Reading mutations in a minibinder for NusG

The target is the transcription termination/antitermination protein NusG from Bacillota.

Target sequence: MSDAAKWYVVHTYSGYENKVASSIEKAVENRKLHDLIPAVNIPTETVTEVKDGKSREVERKLFPGYVLVKMVMTDETWYLVRNTRGCTGFVGQDKSGGSKPIPLTEDEIAAMGVEKREIEVNYAVGDSVRVIDGPLAGFIGVVSALEPDKNRVNVTVSMFGRETPVELELDQVETLEE

Starting binder sequence: MKKRRRALRALFEIIIAYREFKADFRKEYERMLKRGASPEDLEEFLREFQEKSRQFRRLFREAAKEARQ

The two are predicted to dock like this:
């Protein structure tokens, strides 16, 4: 008897992640199984690429060949997911299907934080950074807050012997050599 | 972001490897039971599992710290 839905890692053929996720979502809709399979997630990050002087955002899969499925594990839900075209099986399960798949723990889900949008930055709260764009270019500061979802970083900049908090975009600063 | 992305991938790889390790252990433990392995052999096998599980947990904690930074 399953109690609550848990997250499981599902392996797919490379390049089939979206197809597997869509097929599962469609089957859930057709069979009205939202209570048993409430979510399917393909972890991605958004990366800003500069090419020929132009910036564009590119979405990249964090874990190619894998899809995360939140589900109550029953024979019905197991078969639905396992038999999806492009799915090669659950991580932590014998290929024969004789053993139960092993779900992600709450600690593991929290640590992955995979639903957050990421810009390619090399710094975090507490790091020393140099401002590289805008009117404060050249100044040095310490990251006090980071909100990647909003393309925002708060930096406490040392100017003229004073510490001044400023709001900058993620690409307007770079790490110091440390 | 390359350091954070690398840390997240390492974290995920540890999570995957741990599941594969647990699955392999379970299969071998079941095989040992079917063969009638001695209690001493079963206890030693479980001890080995616990030691390796501690190693995975240490690796997970370190990777999680890196991914948070």
């Amino acid at each position: 008897m399953s109690d609550a839905a848990k997250w499981y890692v599902v392996h797919t053929y490379s390049g089939y992640e979206n197809k597997v996720a869509s097929s599962i979502e469609k089957a859930v809709e057709n069979r009205k199984l939202h209570d048993l399979i409430p979510a399917v997630n393909i972890p991605t990050e958004t990366v800003t690429e500069v090419k020929d002087g132009k910036s564009r955002e590119v979405e990249r899969k964090l874990f190619p060949g894998y899809v995360l499925v939140k589900m109550v594990m029953t024979d019905e839900t197991w078969y639905l997911v396992r038999n999806t075209r492009g799915c090669t099986g659950f991580v932590g399960q014998d290929k024969s299907g004789g053993s139960k798949p092993i779900p992600l723990t709450e600690d593991e889900i929290a640590a992955m934080g995979v639903e957050k949008r990421e810009i390619e930055v090399n710094y975090a709260v507490g790091d020393s950074v140099r401002v590289i764009d805008g009117p404060l270019a050249g100044f040095i500061g310490v990251v006090s807050a980071l909100e990647p979802d909003k393309n925002r970083v708060n930096v406490t900049v040392s100017m003229f012997g004073r510490e001044t908090p400023v709001e900058l975009e993620l690409d307007q600063v770079e790490t110091l050599e440390e | 972001m390359k350091k954070r992305r690398r840390a997240l991938r390492a974290l995920f790889e540890i999570i995957i490897a741990y599941r594969e390790f647990k699955a392999d252990f379970r299969k071998e433990y079941e095989r040992m039971l079917k063969r009638g392995a001695s209690p001493e052999d079963l206890e030693e096998f479980l001890r080995e599992f616990q030691e390796k599980s501690r190693q995975f947990r240490r690796l997970f904690r370190e990777a999680a710290k890196e991914a948070r930074q």

All structures and binding effects here are computed, with a model scoring each interface, and none is measured.

What does I15→L do in the binder's first helix? Predicted affinity is lower. Leucine keeps isoleucine's contacts with target E108 and M112 and adds L104, but binder F60 loses target D107. The different branching may fit less well, so the starting design remains the parent sequence.

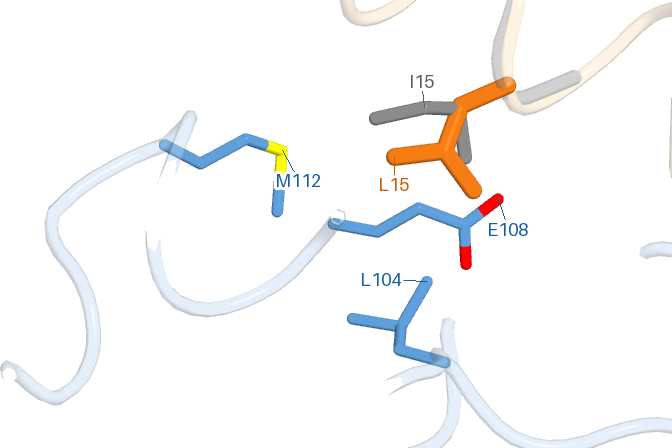
I15→L beside target L104, E108 and M112, with the old side chain gray, the new one orange and target residues blue. These views use one predicted model apiece and draw its polar contacts as dashes; only those that persist from model to model count as bonds in the text.

How does R19→F, one turn along, fare? Computed binding goes down sharply. Arginine lies against target V91, I102 and L104, hydrogen-bonds to the backbone of I102 and P103, and forms a salt bridge with E108. With phenylalanine, the model cannot place the binder reliably, perhaps because a rigid ring does not fit here.

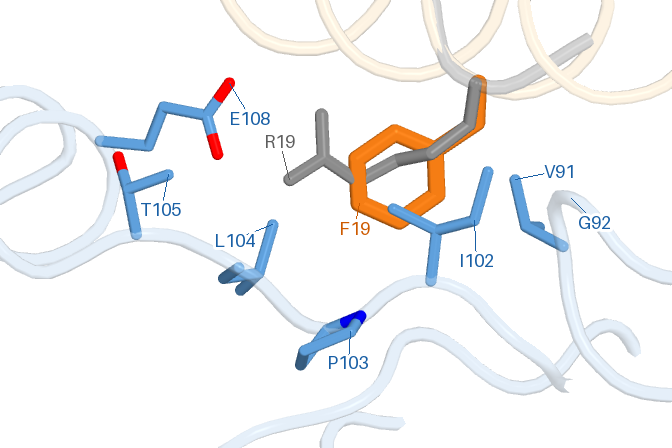
R19→F, overlaid on the parent's pose, near target V91, I102, L104 and E108.

What about R61→Y in the second helix? The modelled interaction gets stronger. Arginine has no lasting partner, whereas tyrosine hydrogen-bonds to target D107 and the backbone of K150, plausibly adding an anchor. Binder R26 also gains contacts with target G92 and I102. Y61 joins the parent sequence.

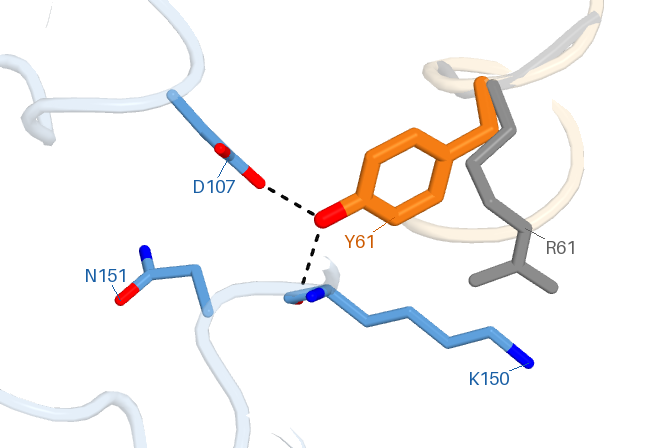
R61→Y with target D107, K150 and N151.

And E43→Y, earlier in that helix? Predicted affinity is higher. Glutamate's salt bridge with target R162 gives way to a ring that rests against M159, F160, R162 and T164 and hydrogen-bonds to T164. Binder R47 and R57 also reach target T164 and E167, respectively. This partly nonpolar patch may favor an uncharged neighbor, and Y43 is kept.

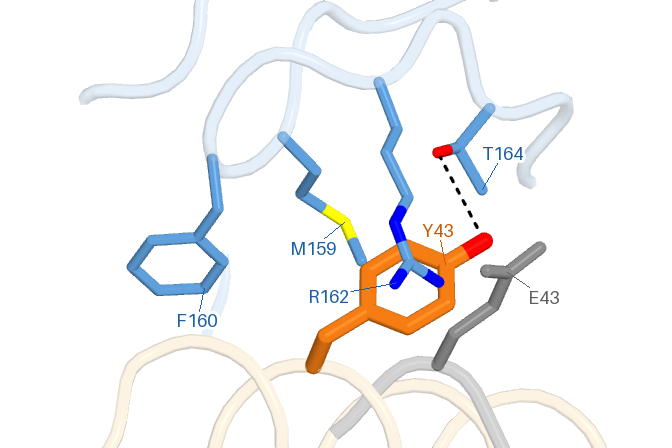
E43→Y with target M159, F160, R162 and T164.

What follows from L46→Y? This variant is far inferior by the score. Leucine nestles among target P135, L136, F139, M159 and F160. Tyrosine keeps only L136 and M159 while adding V166, and binder Y43, R47 and R57 each lose a contact. The larger, more polar side chain probably suits this hydrophobic pocket poorly.

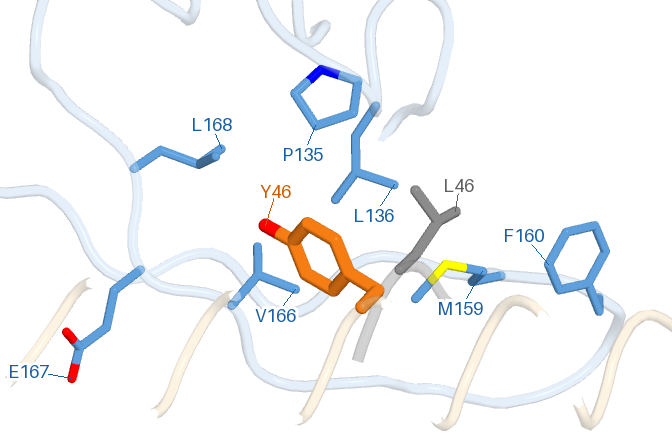
L46→Y among target P135, L136, M159, F160 and V166.

Back in the first helix, what is the effect of K22→R? The modelled interaction gets much weaker. Both side chains touch target I102. Binder R19 gains a backbone hydrogen bond there, but R26 loses target G92 and I102, and R57 loses its packing against E167. The broader tip may disturb its neighbors, and keeping the charge is not enough.

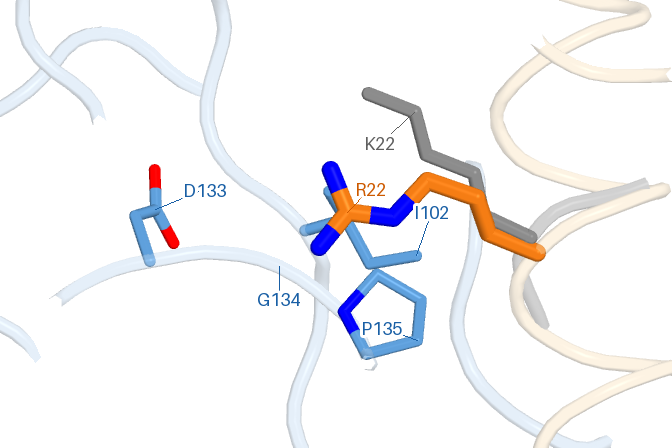
K22→R near target I102, D133, G134 and P135.

How does Y43→L compare with the parent sequence? Computed binding is about the same. Leucine holds none of tyrosine's contacts with target M159, F160, R162 and T164, and binder L46, R47 and Q50 each lose one. The contacts do not explain the tie, which hints that the earlier gain came partly from removing glutamate. Y43 stays.

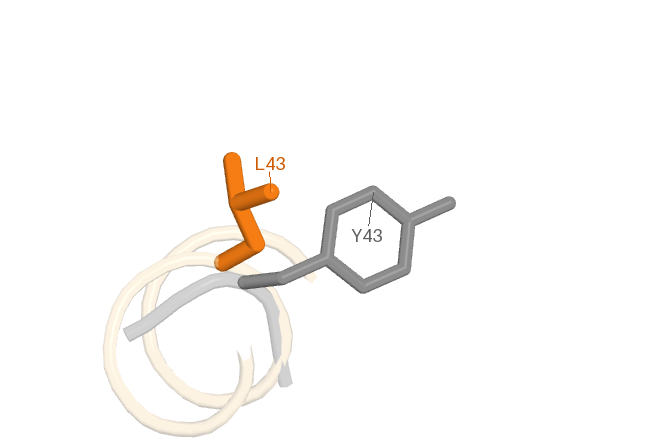
Y43→L, with no target residue near enough to be drawn.

What happens with R19→E? Predicted affinity is much lower. The model finds no dependable arrangement for the complex. A negative charge replaces the arginine that pairs with target E108, so repulsion is a plausible cause, as is the cost of burying a carboxylate beside V91, I102 and L104.

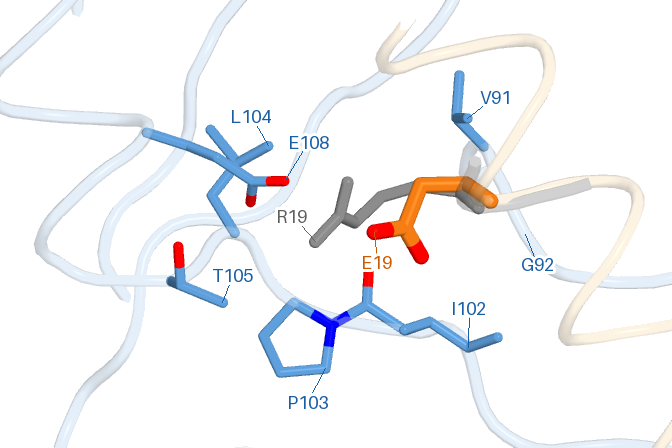
R19→E, overlaid on the parent's pose, near target V91, I102, L104 and E108.

Where does I16→Y lead? Computed binding falls steeply. Isoleucine sits against target V9 and V91, while the tyrosine variant cannot be positioned with confidence. This hydrophobic spot likely lacks room for a large ring.

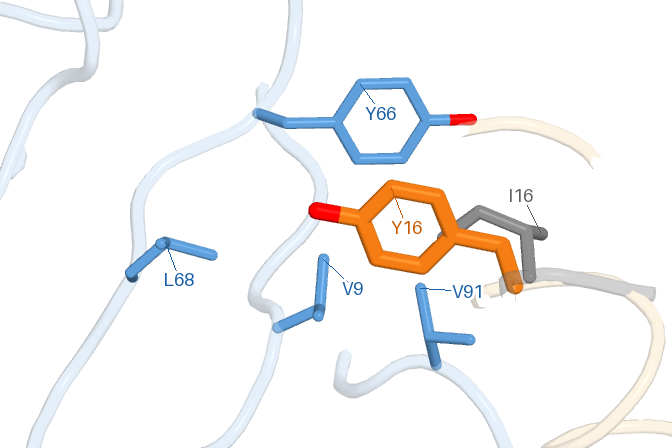
I16→Y, overlaid on the parent's pose, near target V9, Y66, L68 and V91.

What does F60→W do in the second helix? The variant is markedly inferior by the score. Both rings lie on target D107, E108 and A111. Elsewhere, binder Q50 gains target L136, but R26 loses hydrogen bonds to G92 and S99, and L46 loses P135. The bulkier ring may shift the whole binder slightly.

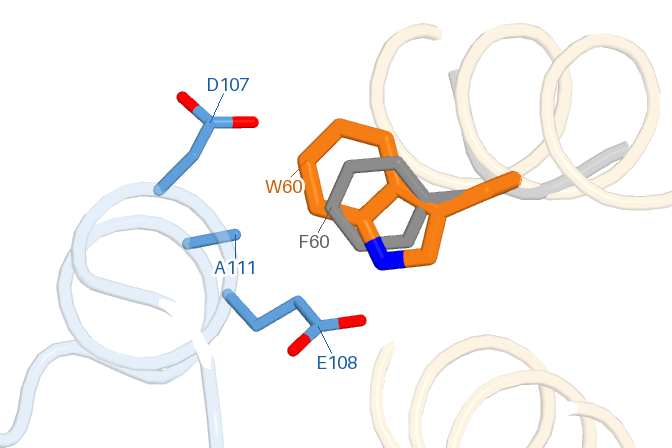
F60→W against target D107, E108 and A111.

What comes of R19→V? The modelled interaction gets stronger. Valine touches only target V91, giving up I102, L104, the backbone hydrogen bond to P103 and the E108 salt bridge. Binder E20 and Q50 gain target V91 and L136, respectively, while R26 loses two hydrogen bonds. Given the phenylalanine and glutamate results, a small nonpolar group may fit best, avoiding both crowding and a buried charge. V19 is carried forward.

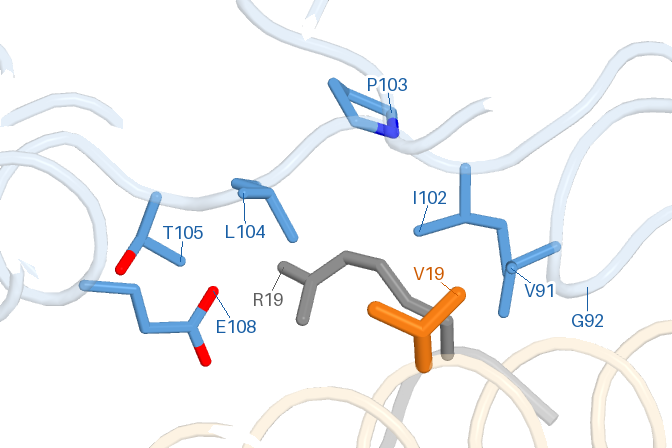
R19→V near target V91, I102, L104 and E108.

Next door, what does Y18→R bring? Predicted affinity is essentially unchanged. Tyrosine only grazes target E108, whereas arginine forms salt bridges with E108 and E169. Such pairs may do little more than repay the cost of shedding water. The parent sequence keeps Y18.

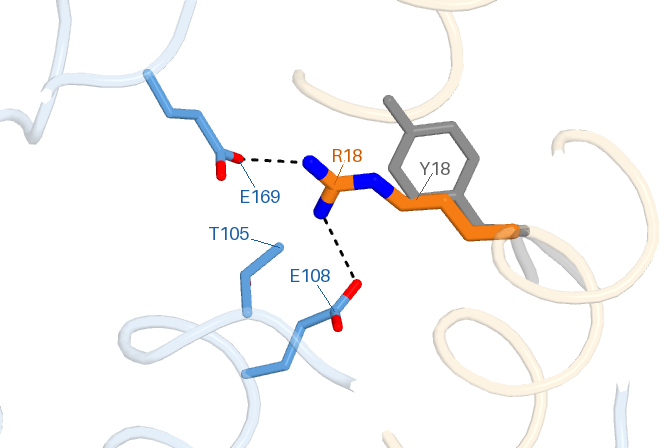
Y18→R with target T105, E108 and E169.

How does the binder respond to K22→F? Computed binding goes down a long way. Phenylalanine keeps lysine's contact with target I102 and adds G134 and P135. The contacts alone do not account for the loss, though a ring, like arginine's tip, may be too wide here.

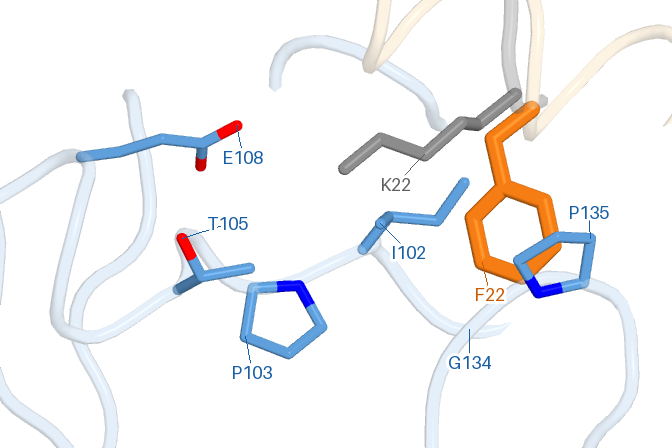
K22→F near target I102, G134 and P135.

And E30→R, farther along the first helix? The score rates it about level with the parent sequence. Glutamate only brushes target S99, and arginine hydrogen-bonds to it. A bond at the edge of the interface probably adds little, and E30 stays.

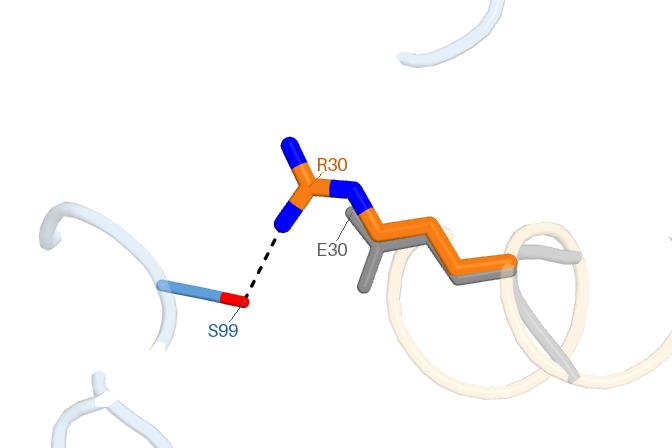
E30→R beside target S99.

What is the result of K22→H? Predicted affinity is lower. Histidine adds target G134 and P135 to lysine's I102 contact, while binder R57 loses its salt bridge with target E167. The drop is smaller than with arginine or phenylalanine, but all three suggest that slender, flexible lysine fits best.

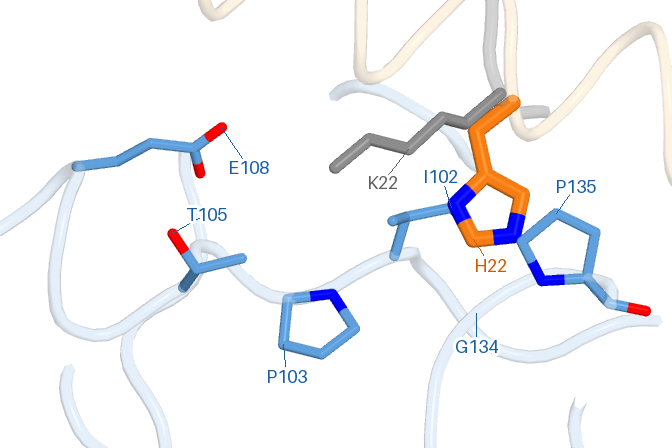
K22→H near target I102, G134 and P135.

The best design carries R19→V, E43→Y and R61→Y. It is far superior to the start by the score, and its interface is predicted with confidence.

Final binder sequence: MKKRRRALRALFEIIIAYVEFKADFRKEYERMLKRGASPEDLYEFLREFQEKSRQFRRLFYEAAKEARQ

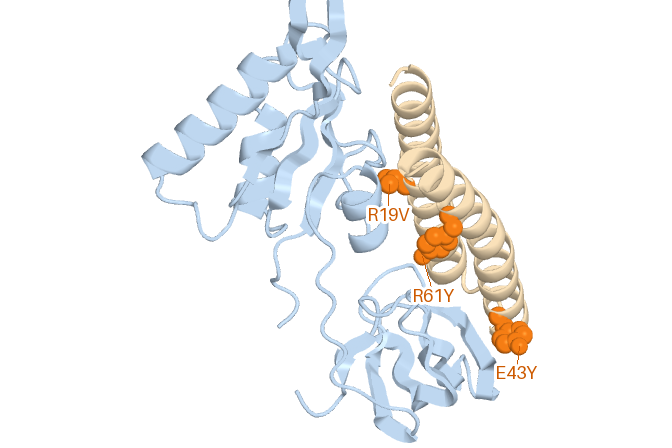
The final complex, with the target pale blue, the binder pale orange and the mutated side chains as orange spheres.

For this target, the predictions favor compact hydrophobic side chains on the binder's first helix: I15 against target L104, E108 and M112, I16 against V9 and V91, and V19 against V91. Binder K22 is preferred beside target I102. Binder F12, against target F63, Y66 and M112, also contributes contacts but is untested.

On the second helix, they favor L46 in the pocket of target L136, F139, M159 and F160, phenylalanine at 60 over target D107, E108 and A111, and tyrosine at 61 to hydrogen-bond with D107. Binder position 43 does equally well with tyrosine or leucine.

The predictions argue against leucine at binder position 15, larger rings at 16, 46 and 60, phenylalanine or glutamate at 19, and broader side chains at 22. Extra polar contacts from 18 or 30 bring no computed gain, so fit appears to matter more than the number of contacts.